The target is a bacterial endonuclease/exonuclease/phosphatase domain-containing protein.

Target sequence: MAHEEIDLKNPKSNRKNAGFSDAEREKMTALLAAGFTDTWRHFYPQTADVYSWWSYRFNARKNNAGWRIDYFITSQDLTNRLQNAFIYTDIMGSDHCPVGLTWDCPSEQ

Starting minibinder sequence: GKAELEKYRSNESKEEIKEEIKKVIPNEKVKEILLDMLDIEDDLSIAPVFPNKDGEVVILVLSGGKAKAIFYLEKIN

Backbone model:
Amino acid sequence: MAHEEIDLKNPKSNRKNAGFSDAEREKMTALLAAGFTDTWRHFYPQTADVYSWWSYRFNARKNNAGWRIDYFITSQDLTNRLQNAFIYTDIMGSDHCPVGLTWDCPSEQ
Amino acid sequence: GKAELEKYRSNESKEEIKEEIKKVIPNEKVKEILLDMLDIEDDLSIAPVFPNKDGEVVILVLSGGKAKAIFYLEKIN
């Protein structure tokens, strides 16, 4: 599911479609409000046009007509330990690209 | 400490995913939200990938539910 209009290329045409329905968006909002962090959006609060998925149809990936629908979401007590988050848009081989999270774990293993 | 790379588990049924959430997520409000998300979207996959005993957790949320999603999790010293 995509959370906000910035999280997909074509939000208006998808408002009632699976993955961007009001019910899905409201549940993501409720999860974050319950003490969780959308880690990529935490580091890149205003960055548009970066996505984790593109349809195989209609040259969507070539035209960057994508959706950000893959997340690392962390409990809020971990937020100060997050170092960075990544979306590897250049890695091919699937309709999804990989997502990454780095964080500082000072506790001994 | 060093991060362990975690494989995406793509073959679990929605029932198995729900049971894992109930087992590893201690907060009742969060549990309810995650379970509701799984009922709203058929292709959603949710995996708690680093739960600890203090209630700290990293949650991987994937739409599409397919084995082709790849993720990297790494701790930095």

All structures and binding effects here are computed predictions, not experimental measurements.

Step 1 is Ile59Ala, which is modelled as a far stronger binder than the start. In the binder's second strand, Ile59 lies against target Phe36 and pairs its backbone with target Ile73, whereas Ala59 touches target Thr74. The hydrogen bonds to target Ser75 also pass from binder Val57 to Val58. This suggests that the small side chain lets the strand slide by one residue into a better register. The variant becomes the parent sequence.

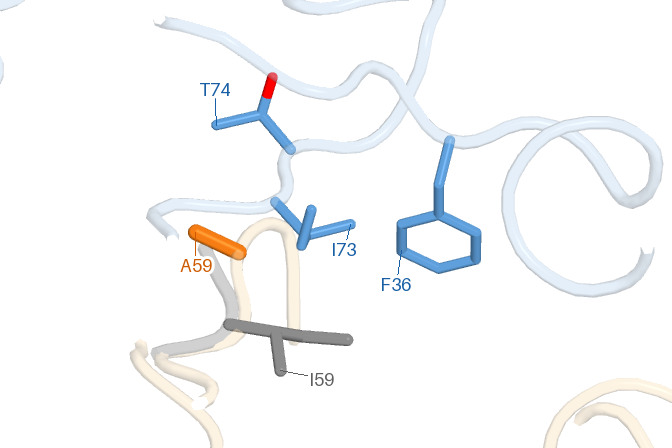
Ile59Ala beside target Phe36, Ile73 and Thr74, with the old side chain gray, the new one orange and target residues blue. The close-ups each come from a single predicted structure, whose polar contacts are dashed; some don't hold up in repeat predictions, and the text doesn't count them.

In step 2, Val30Gly greatly weakens the predicted association relative to the parent sequence. Val30, in the binder's second helix, rests on target Phe36. Glycine only grazes target Leu31, Ala34 and Phe36, and the binder sits differently. Removing the side chain probably costs both hydrophobic contact and helix stability.

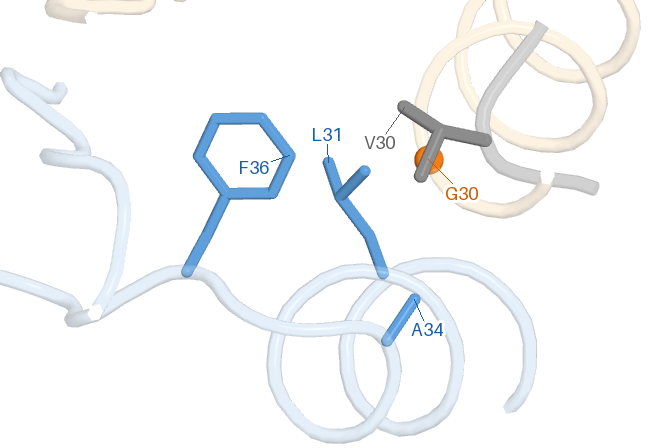
Val30Gly with target Leu31, Ala34 and Phe36.

Step 3, Asp42Pro, binds about as favorably as the parent sequence in the computed complex. Neither residue makes lasting contact with the target from this binder loop, which may be why charge and flexibility matter little here. Asp42 stays.

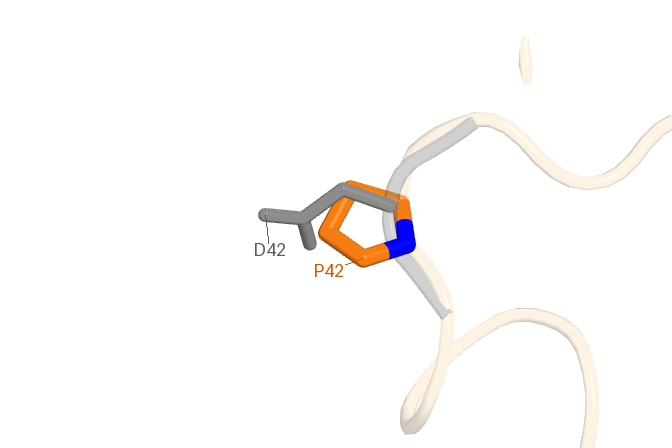
Asp42Pro, with no target residue near enough to draw.

The Glu74Gln variant of step 4, modelled with the target, seems no different as a binder. This third-strand position keeps its backbone hydrogen bonds to target Leu101 and Trp103, though contact with target Thr102 goes. The backbone pairing apparently matters more than the charge, and Glu74 is retained.

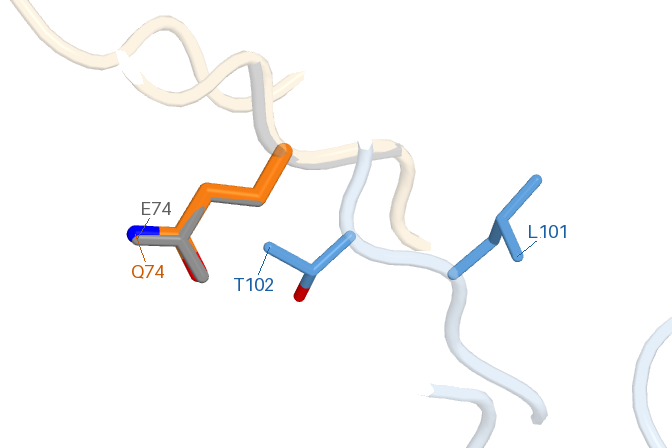
Glu74Gln with target Leu101 and Thr102.

In step 5, Ala69Leu is predicted to weaken the association. Both residues touch target Asp70 and His96 from a binder loop. With leucine, however, two nearby backbone hydrogen bonds disappear, from binder Ala67 to target His96 and from binder Ile70 to target Val99. The extra bulk probably pushes the loop out of place, and alanine stays.

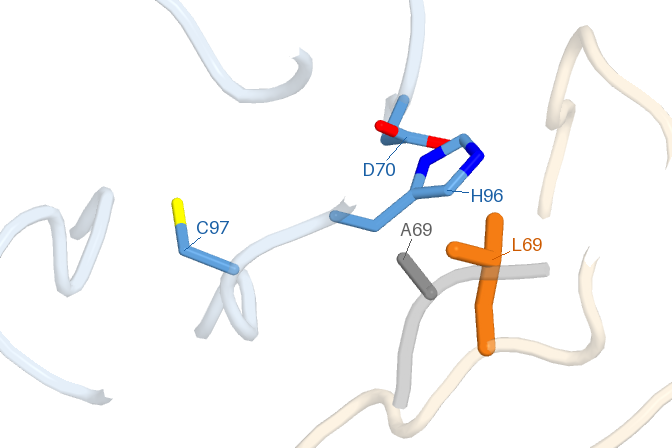
Ala69Leu with target Asp70, His96 and Cys97.

Step 6, Leu60Asp, is computed to bind far less favorably than the parent sequence. Leu60 pairs its backbone with target Ile73, while Asp60 ends up against target Pro98 in a different binding arrangement. Aspartate is a poor strand former and costly to bury, either of which could upset the second strand's pairing.

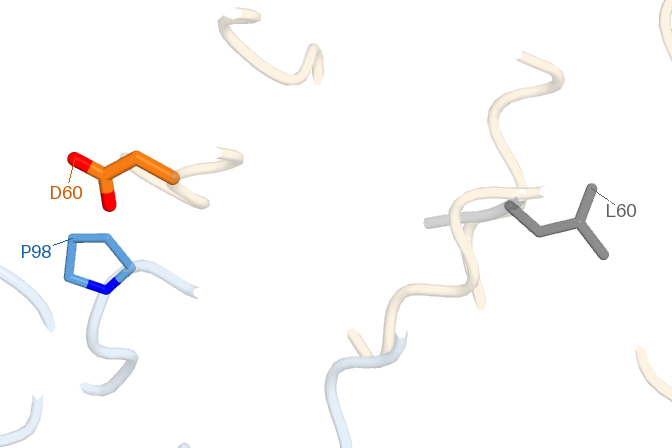
Leu60Asp with target Pro98, the old binder overlaid on the new pose.

Step 7 gives the Pro51Lys variant, seemingly a stronger binder when modelled. Pro51, in the first strand, has no stable target contact, and lysine only brushes target Ser107 and Glu108. Its binder neighbor Phe50, though, gains contacts with target Cys105, Pro106 and Glu108. Proline restricts the backbone and lacks an amide hydrogen, so replacing it may let the strand settle. The parent sequence now carries Ile59Ala+Pro51Lys.

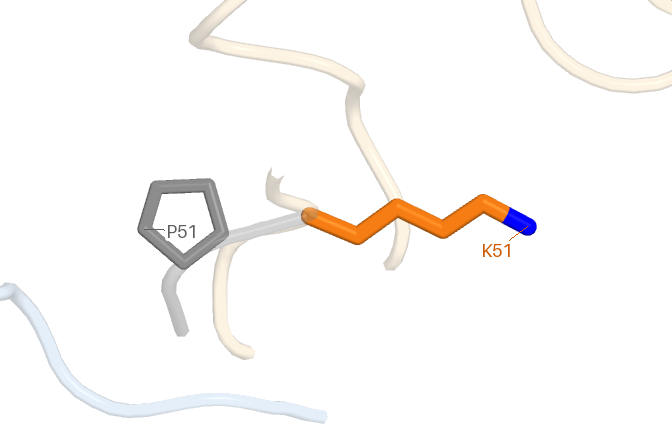
Pro51Lys, with the old binder overlaid on the new pose and no target residue near enough to draw.

In step 8, Leu62Met leaves the predicted association about where the new parent sequence has it. Both second-strand residues nestle against target Met28, Tyr71 and Ile73 and pair with the backbone of that tyrosine. The hydrophobic patch seems to accept either similarly sized side chain, and Leu62 is kept.

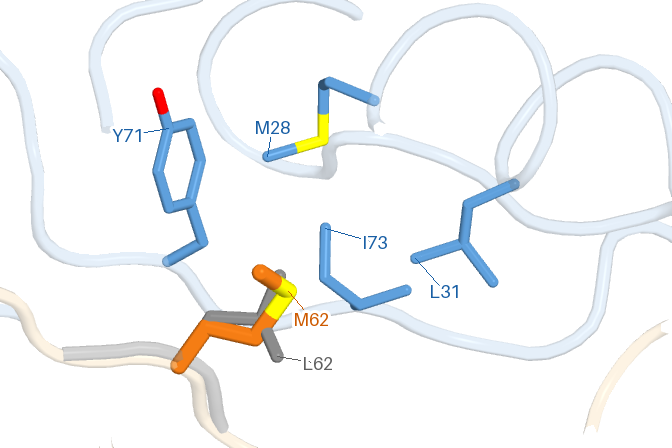
Leu62Met with target Met28, Leu31, Tyr71 and Ile73.

Step 9, Ala67Asn, binds about as well as the parent sequence in the modelled complex. The loop residue keeps its backbone hydrogen bond to target His96 and adds packing and a hydrogen bond with target Asp95. The new bond may only repay the cost of displacing water. The mutation is not carried forward.

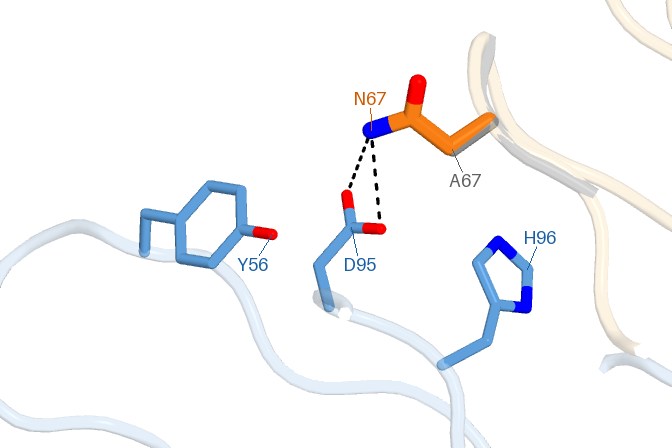
Ala67Asn with target Tyr56, Asp95 and His96.

The Leu60Met variant in step 10 is modelled as no better or worse. Methionine preserves the backbone pairing with target Ile73 and adds packing against target Phe36 and Ile73. Set beside the aspartate result, this suggests that a nonpolar residue suited to a strand is enough. Leu60 remains.

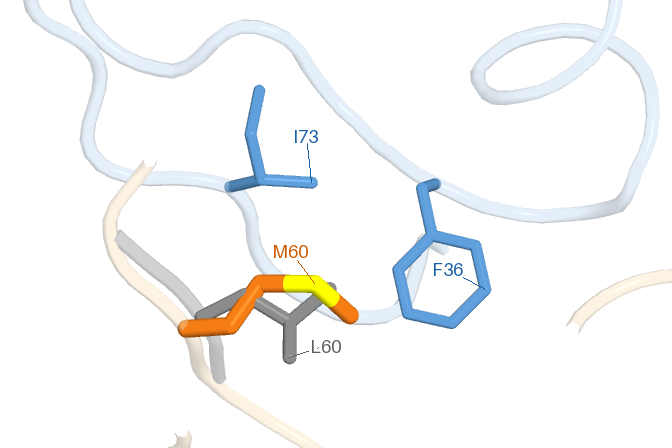
Leu60Met with target Phe36 and Ile73.

In step 11, Lys51Leu does not appreciably alter the predicted association. The faint contacts with target Ser107 and Glu108 vanish, as does the backbone bond between binder Lys53 and target Ser107. Since leucine serves as well as lysine, the gain in step 7 probably comes from removing proline rather than adding charge. Lys51 stays.

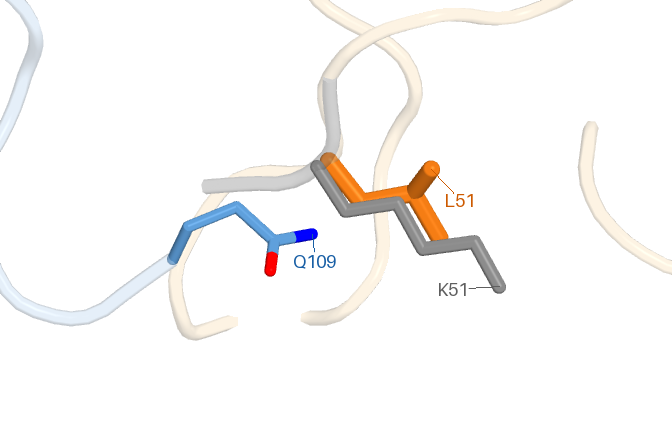
Lys51Leu with target Gln109.

Step 12, Phe71His, is expected to bind about as favorably as the parent sequence. In the binder's third strand, Phe71 contacts target Asp70, Tyr71, Phe72 and Val99. Histidine keeps the last two and hydrogen-bonds to the backbone of target Tyr71, perhaps an even trade of packing for polar contact. It is not adopted.

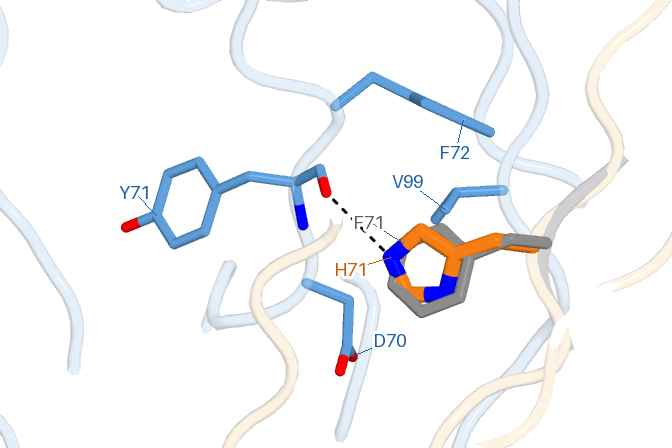
Binder Phe71His with target Asp70, Tyr71, Phe72 and Val99.

Step 13's Phe50Met variant, modelled in the complex, also seems unchanged as a binder. Phe50 reaches target Trp103, Cys105, Pro106 and Glu108, while methionine touches target Leu78 and Trp103. The contacts with the target's tail gained in step 7 therefore look dispensable, at least when other nonpolar contact is available. Phe50 is retained.

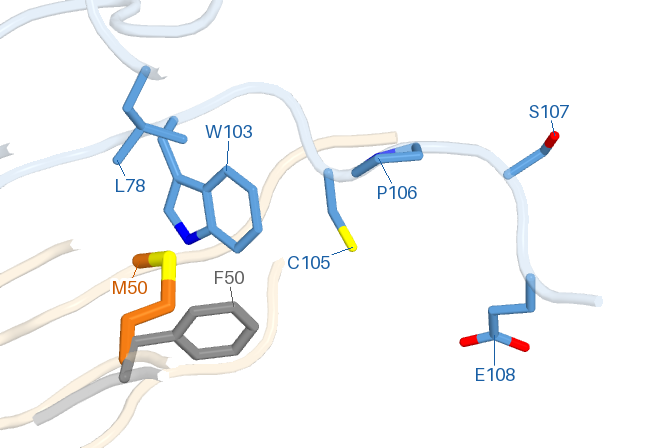
Phe50Met with target Leu78, Trp103 and Cys105 through Glu108.

In step 14, Phe71Ala makes little difference to the computed association. Of the ring's contacts, alanine retains only target Phe72. The contacts do not explain why so much packing can go, but histidine and alanine together suggest that this position needs no large hydrophobic group. The parent sequence is unchanged.

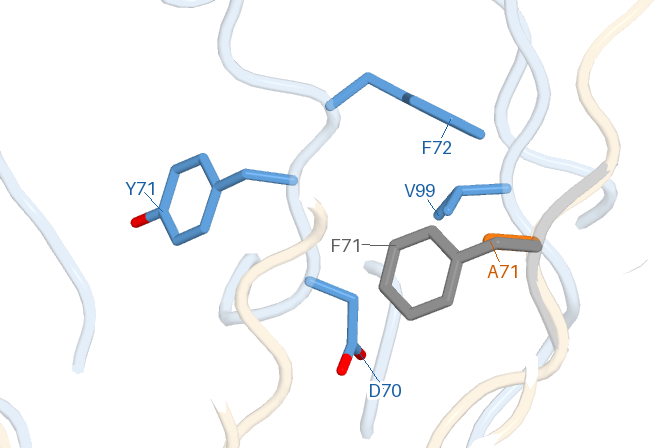
Binder Phe71Ala with target Asp70, Tyr71, Phe72 and Val99.

Step 15, Ala67Leu, binds far less favorably than the parent sequence in the predicted complex. The backbone hydrogen bond to target His96 is lost, and leucine finds no lasting partner. Farther away, binder Met37 loses target Leu31, and binder Phe50 loses target Pro106 and Glu108. Asparagine is tolerated, so size alone is an unlikely cause. More plausibly, a bulky nonpolar group suits this loop poorly beside target Asp95 and His96.

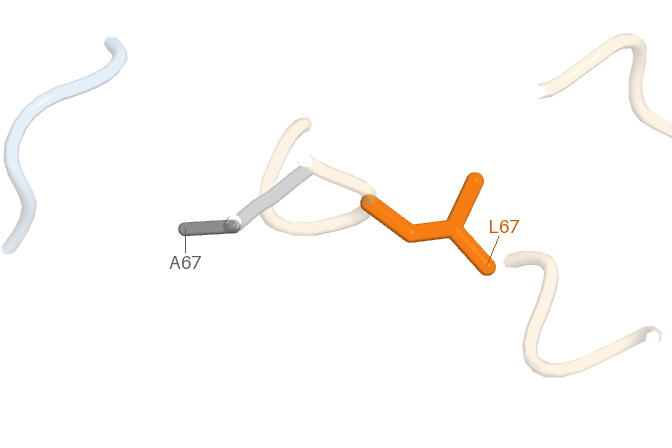
Ala67Leu, with the old binder overlaid on the new pose and no target residue close enough to show.

The Val30Leu variant of step 16 is modelled as about equal to the parent sequence. Leucine keeps the contact with target Phe36, and binder Lys29 picks up target Ala34. Given the glycine result, this helix position seems to need a nonpolar side chain, with some latitude in size. Val30 stays.

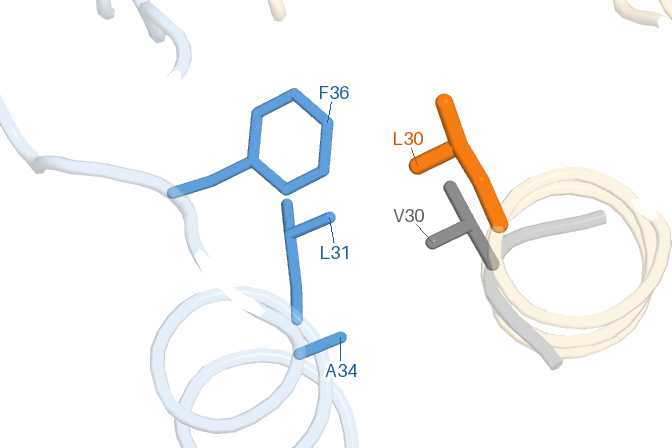
Val30Leu with target Leu31, Ala34 and Phe36.

In step 17, Ala59Leu weakens the predicted association. Ala59 touches target Trp103 in the parent sequence, whereas leucine lies against target Phe36 and Ile73 and pairs with the latter's backbone, much as isoleucine does at the start. Binder Glu56 also returns to the like-charged target Asp77. Both larger side chains thus appear to favor the original strand register.

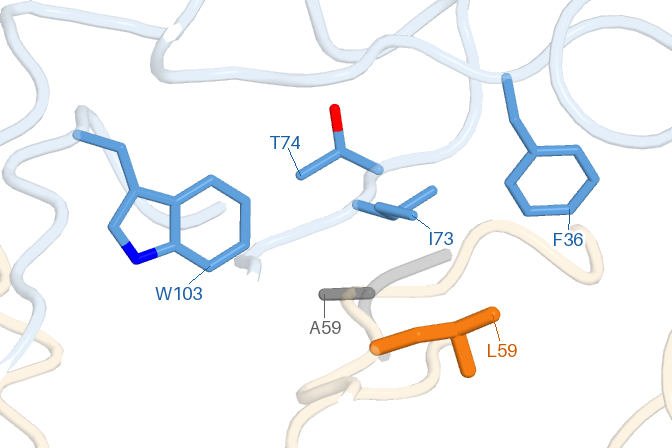
Ala59Leu with target Phe36, Ile73, Thr74 and Trp103.

The best design overall is Ile59Ala+Pro51Lys, which has a confidently modelled interface and is predicted to bind far better than the start.

Final sequence: GKAELEKYRSNESKEEIKEEIKKVIPNEKVKEILLDMLDIEDDLSIAPVFKNKDGEVVALVLSGGKAKAIFYLEKIN

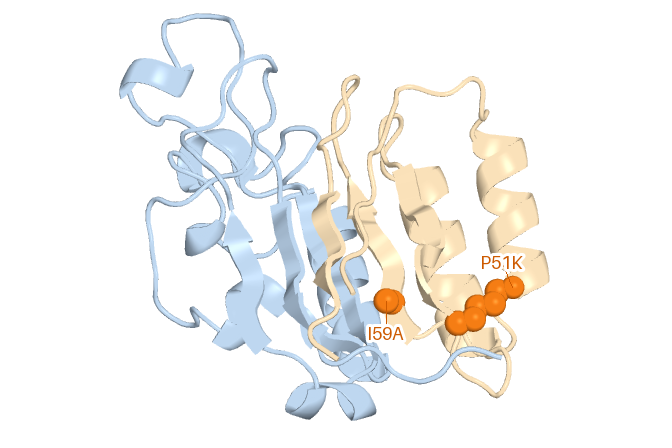
The final complex, with the target pale blue, the binder pale orange and the Ile59Ala+Pro51Lys side chains as orange spheres.

The predictions favor a binder that pairs backbones with two target strands. Binder Val58, Leu60 and Leu62 meet target Ser75, Ile73 and Tyr71, while binder Ile70, Tyr72, Glu74 and Ile76 run along target Val99, Leu101 and Trp103. The binder's second helix adds nonpolar contact through Val30, Ile33, Leu34, Met37 and Ile40, plus a salt bridge from Asp36 to target Lys27, though only position 30 is varied there.

On the binder, the favored choices are alanine at 59 and 69, lysine or leucine at 51, valine or leucine at 30, leucine or methionine at 60 and 62, and alanine or asparagine at 67. Positions 42, 50, 71 and 74 tolerate the mutations tried. The predictions disfavor bulky aliphatic residues at 59, 67 and 69, proline at 51, glycine at 30 and aspartate at 60. Overall, they seem to reward side chains that let the strands and the loop by target His96 sit well, more than side chains that simply add contacts.